The site on this DUF306 domain-containing protein from Kingella kingae poses a mixed chemical problem. Greasy side chains lie among acids and polar loop backbone, so a binder must cover nonpolar surface without leaving charges or hydrogen-bonding groups unpaired. Every structure and outcome below comes from computational prediction, not measurement.

Target: MIQGAYFILVLYFFAQKVINMIKTAGLWIAMSGIWAVCTVAAPREPKSDASSPRSLAVQWRVVDSSAIRADWARHRIVLDWRNLAQATADAGCNTLTYAVQADTNAQTVQIAVVASTLMACKSGMDIEMALGQALNQQTLHYQWDKADLILRHSNGTTWRLRKQ

Starting binder, an 80-residue minibinder: QKRFFSSPESQVEILNAESLEEARRKLEEQWEQFEAALLAEYGDDDDDDEELIEKYLPYYRQKMNNILQLVKRRLEEEQQ

The starting design, the first running best, engages mainly through helix 3. Its Y56, Y59 and Y60 gather around target M125, while K55 and K63 pair with target D126 and E128. Farther along, its N66, Q69 and L70 meet target V113.

## Variant 1: K2Q + N66H

Once K2Q + N66H is adopted, the binder is predicted to bind much more loosely. Binder K2, in the N-terminal loop, only grazes target A120, but N66 rests on target V113 and hydrogen-bonds to the V114 backbone and N136. A histidine ring may fit poorly where that amide bridges two partners. The variant has no reliable pose, however, and neither change is isolated. Both are dropped.

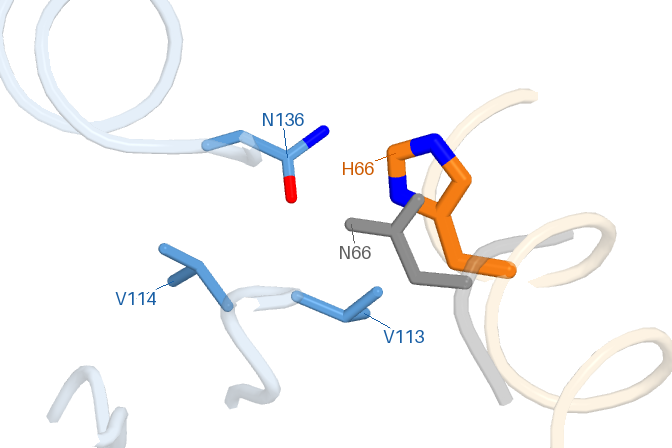
N66H near target V113, V114 and N136, with the old side chain gray, the new one orange and target residues blue. Here and below, any dashes link polar atoms that lie close in one sampled model; some don't hold up in repeat predictions, and the text doesn't count them.

## Variant 2: K55L + R74I

Under K55L + R74I, the interface is predicted to weaken. Both positions lie in helix 3, though 74 makes no lasting contact with either side chain. Leucine at 55 trades the salt bridge with target D126 for packing on M129. The pose shifts, and binder Y56 loses its hydrogen bond to D126 while Q69 leaves target V113. Depriving the acid of two partners plausibly outweighs the new packing. Neither change is kept.

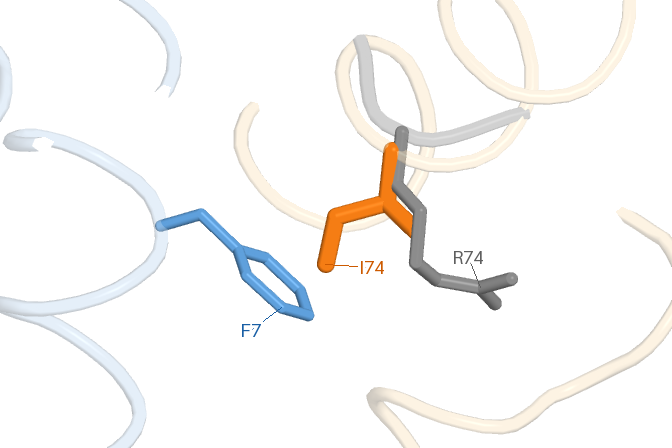
R74I with target F7, the old binder superimposed on the new pose.

## Variant 3: Q62F + L70T

With Q62F + L70T, the predicted association deteriorates sharply. In helix 3, Q62 only brushes target N136, while L70 lies against target V113. Phenylalanine brings bulk beside a polar residue, and threonine shortens a greasy side chain. Either could be responsible, and no dependable pose emerges to distinguish them. The running best stands.

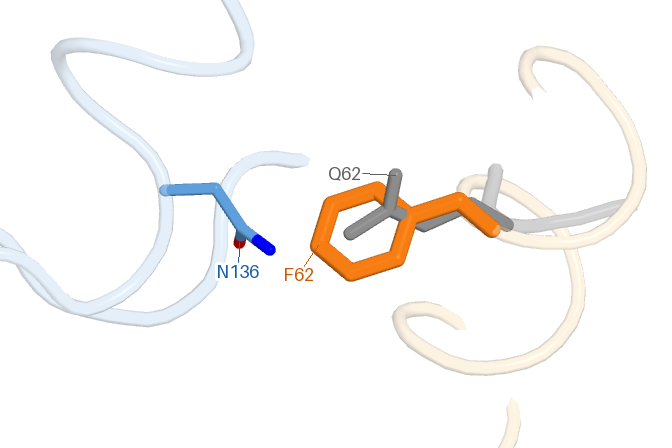
Q62F near target N136, the variant superimposed on the earlier design's pose.

## Variant 4: F5M + Y59R

If the binder takes on F5M + Y59R, its predicted engagement is severely impaired. F5, in the binder's strand, skims target L118. Y59 covers target M125, E128 and M129 and hydrogen-bonds to E128. Arginine could in principle pair with that acid, but its charge may sit badly among the methionines. The placement is too uncertain to separate this from the loss of the F5 ring, and the pair is discarded.

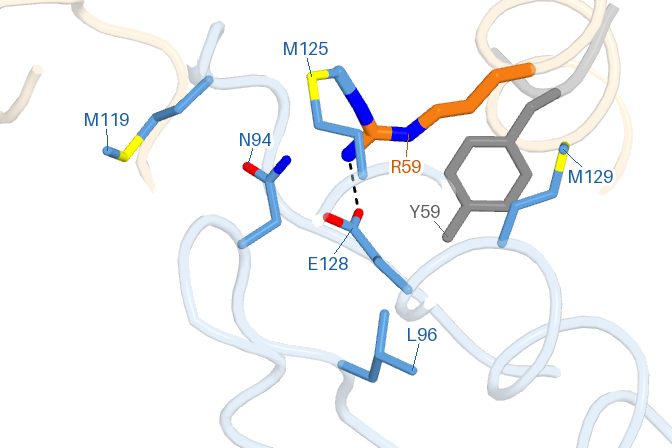
Y59R among target residues including M125, E128 and M129.

## Variant 5: S19T + Q69E

If S19T + Q69E is made, predicted binding is comparable. Binder loop position 19 stays off the interface. Glutamate at 69 still lies against target V113 but loses glutamine's hydrogen bond to target Q137, suggesting that this bond contributes little. The running best is unchanged.

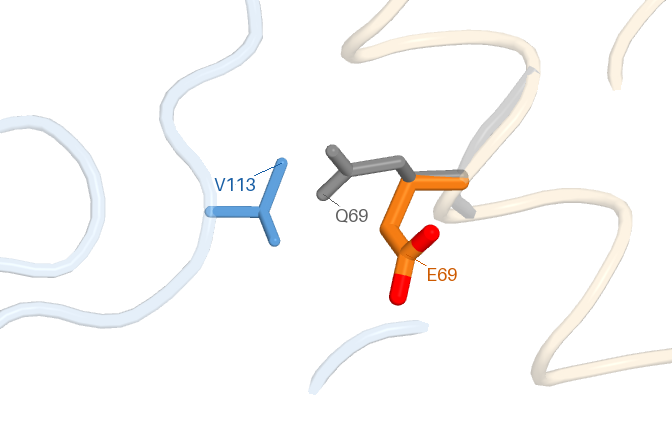
Q69E beside target V113, the old binder superimposed on the new pose.

## Variant 6: Y42A + Y60M

Given Y42A + Y60M, the variant is expected to roughly equal the running best. Alanine in helix 2 gives up a glancing touch on target K122. Y60 contacts target L118, M119, A120 and M125, hydrogen-bonding to the M119 and A120 backbone, whereas methionine keeps only L118.

The pose shifts and the binder's N-terminus engages: K2 meets target C121, R3 forms a backbone hydrogen bond with target A120, and F5 rests on A120. These gains may offset the losses. Neither change is carried forward.

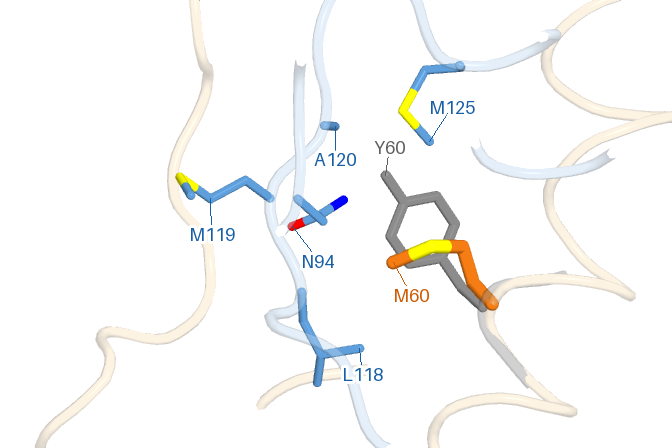
Y60M near target N94, L118, M119, A120 and M125.

## Variant 7: K2R + L15A

Once K2R + L15A is adopted, the binder is predicted to bind about as before. Arginine grazes target C121 as well as the A120 that lysine touched, and position 15 in helix 1 makes no steady contact. The pose moves, but swapping one positive side chain for another at the periphery appears to add little. The starting design remains the running best.

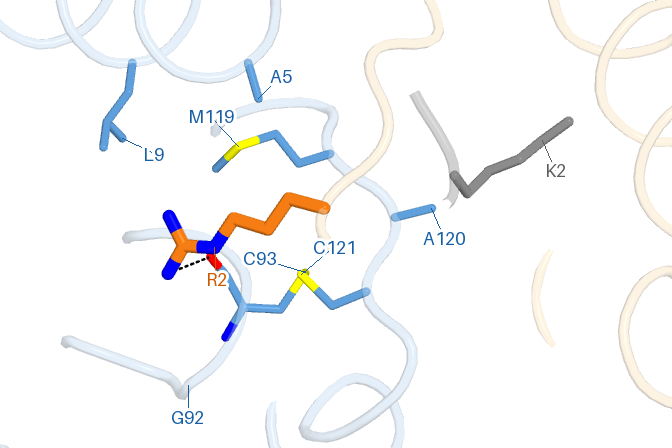
K2R near target M119, A120 and C121, the old binder superimposed on the new pose.

## Variant 8: Y59N + N66S

Under Y59N + N66S, the interface is expected to become weaker. Asparagine removes the ring spanning target M125, E128 and M129, and serine may be too short to link the target's V114 backbone and N136. Without a trustworthy pose this remains inference, although both substitutions at binder N66 so far accompany losses. The pair is not kept.

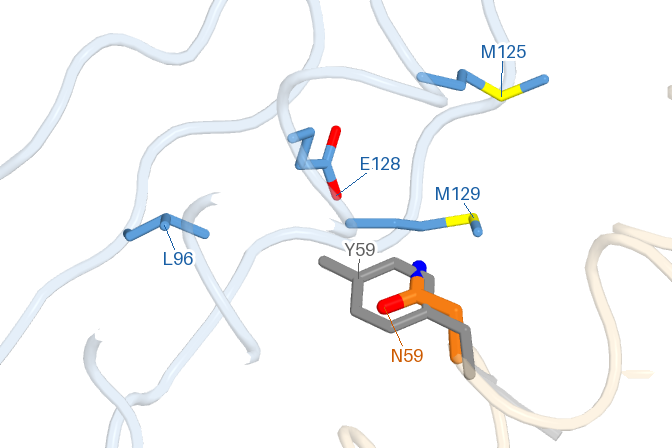
Y59N near target L96, M125, E128 and M129.

## Variant 9: Y59N + Y60F

With Y59N + Y60F, the predicted association improves greatly. Both binder positions make fewer contacts: N59 retains only target M129, and F60 only target L118. The pose shifts, costing binder Y56 its hydrogen bond to target D126, and binder K63 its bonds to target S116 and the T117 backbone.

In exchange, binder Q1 rests on target C121 and hydrogen-bonds to the S123 backbone, while binder K2 pairs backbone to backbone with target K122. As with Y60M, removing the hydroxyl at 60 may free the target's backbone for the binder's N-terminal segment. Y59N also occurs in weaker variant 8, so its effect may depend on context, and neither change earns sole credit. This becomes the running best.

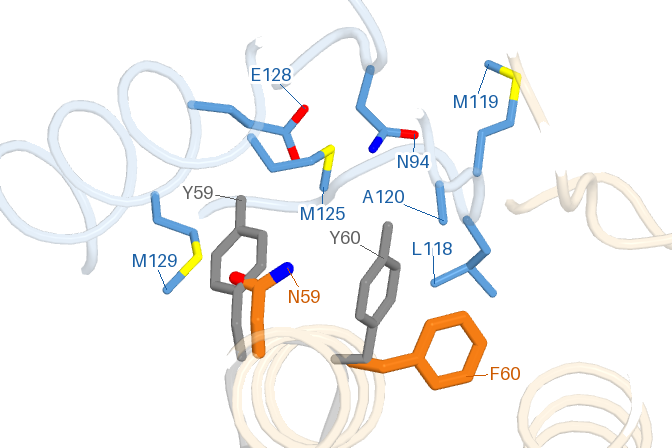
Y60F and Y59N near target residues including L118, A120, M125 and M129.

## Variant 10: F5Y + E77A

If the binder takes on F5Y + E77A, its engagement is predicted to be enhanced. Position 5 keeps the backbone hydrogen bond it now makes with target A120, while its ring moves from target L118 to M119. Position 77 in helix 3 stays out of contact.

Binder F4 gains packing on target M125 and Y56 regains its bond to target D126, although Q1 lets go of its packing and hydrogen bond. A better-seated strand is a plausible explanation, but E77A may contribute indirectly. Both changes are carried forward.

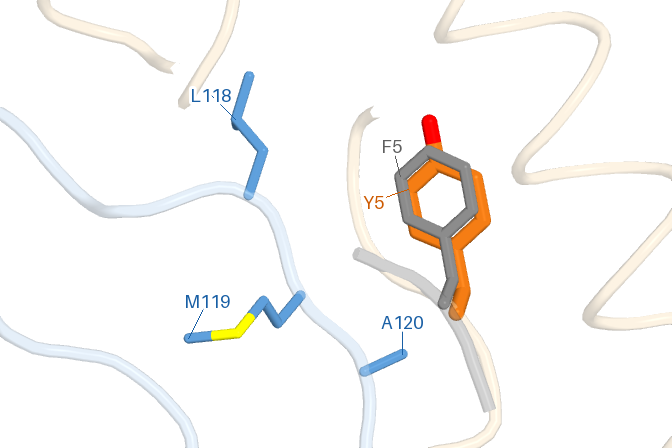
F5Y beside target L118, M119 and A120.

## Variant 11: Q1N + L52K

If Q1N + L52K is made, predicted binding is better. Binder Q1 only skims target C121, whereas asparagine nestles against C121 and S123 and hydrogen-bonds to both the backbone and side chain of S123. The shorter amide seems well matched to this loop. Position 52 in helix 3 has no steady contact either way, so the visible gain lies at the terminus, though it is not isolated. Both changes join the running best.

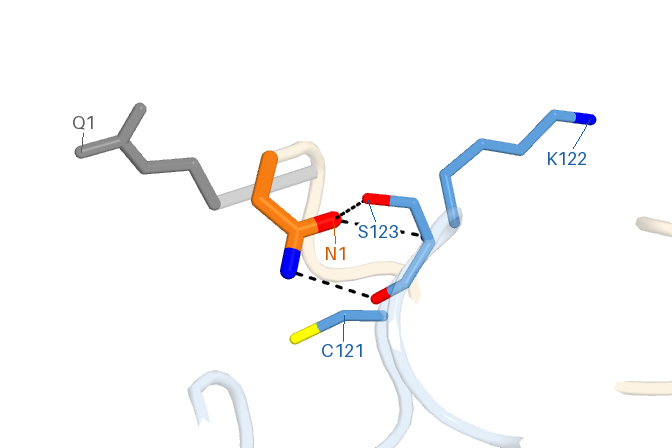
Q1N beside target C121, K122 and S123.

## Variant 12: N1Q + K63M

Given N1Q + K63M, the variant is expected to fall far short of the running best. Glutamine loses all of N1's contacts. Methionine at 63 lies against target V114, S116 and G132, giving up lysine's packing on L118 and its salt bridge with E128.

The pose shifts, and binder F34 and L38 gain packing, but binder K2 and F4 lose their backbone bonds to target K122 and A120. Extra greasy contact apparently cannot replace these polar anchors. Both changes are dropped.

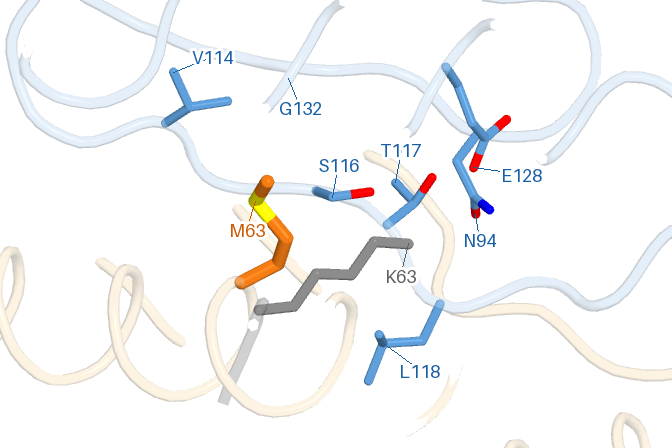
K63M among target residues including V114, S116, L118, E128 and G132.

## Variant 13: K2E + R73Q

Once K2E + R73Q is adopted, the binder is predicted to bind much as before. Glutamate keeps the backbone bond to target K122 and adds packing and a salt bridge with it. Q73 in helix 3 just reaches target V113, while binder F34 loses contact with target A120. The new charge pair brings no net gain, perhaps because binder E41 can already pair with K122. The running best stands.

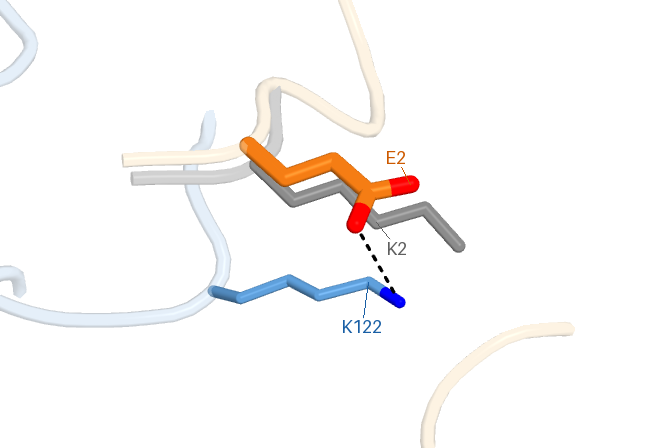
K2E beside target K122, the old binder superimposed on the new pose.

## Variant 14: S6L + D49G

Under S6L + D49G, the predicted interface becomes much weaker. In the binder's strand, S6 lightly touches target L118 and M119, whereas leucine settles on L118. The pose shifts: binder Y5 now pairs with the target's L118 backbone, and F4 meets target T117 and M119. Binder N1 and K2 lose their hydrogen bonds to target S123 and K122.

This suggests that the strand slips out of register. Glycine at 49 makes no steady contact but could loosen helix 3. Neither change is kept.

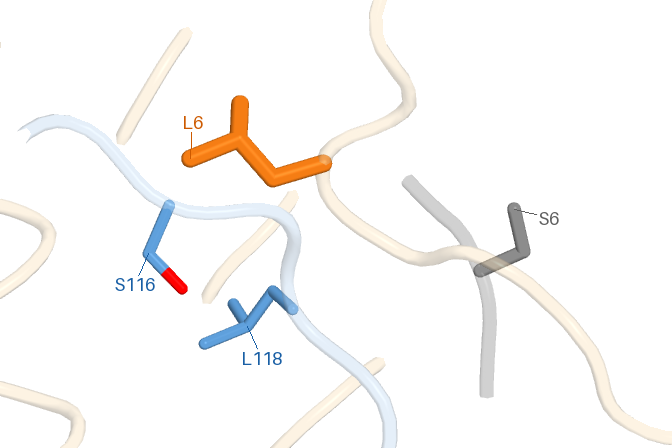
S6L near target S116 and L118, the old binder superimposed on the new pose.

## Variant 15: Q11V + R73Q

With Q11V + R73Q, the predicted association holds. In helix 1, valine exchanges glutamine's contact with target S116 for one with L118, while keeping T117. Binder Q73 again only grazes target V113. The exchange appears roughly even, and the running best stays.

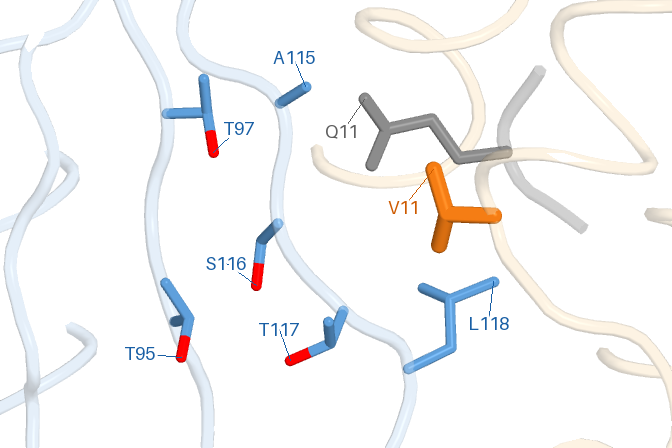
Q11V near target residues including S116, T117 and L118.

## What the predictions favor

The best design overall is variant 11, carrying Q1N + F5Y + L52K + Y59N + Y60F + E77A. Its modelled interface is confident, and it is predicted to bind far better than the start.

Final binder: NKRFYSSPESQVEILNAESLEEARRKLEEQWEQFEAALLAEYGDDDDDDEEKIEKYLPNFRQKMNNILQLVKRRLEAEQQ

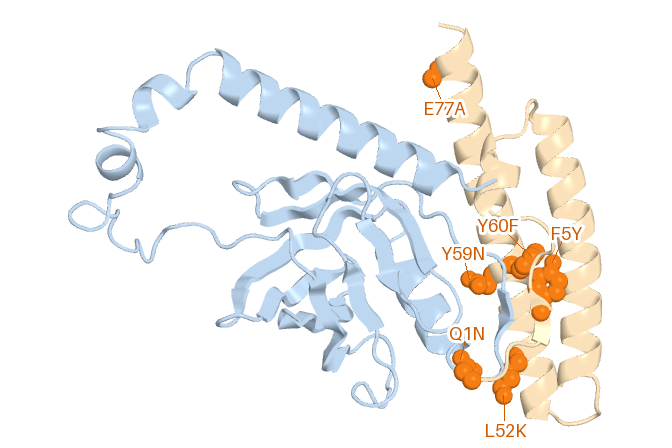
The final complex, with the target pale blue, the binder pale orange and side chains that differ from the start as orange spheres.

The predictions favor a binder that combines backbone pairing with helix packing. Binder positions 2, 4, 5 and 7 hydrogen-bond along the backbone of target K122, A120 and L118. A short amide at binder position 1 suits target S123, and aromatic rings at 4 and 5 cover the target's M125, L118 and M119.

On helix 3, the favored combination is a small N59 against target M129 and a nonpolar F60 against target L118. Binder K55 and Y56 satisfy target D126, and K63 pairs with target E128. Binder N66 links the target's V114 backbone and N136, while L70 covers target V113. Binder positions 2, 11, 69 and 73 appear more tolerant.

Because changes come in pairs, the cautions are inferences. The predictions disfavor replacing the lysines at 55 and 63 with greasy residues, substituting N66, or adding bulk at 6 that may pull the strand out of register.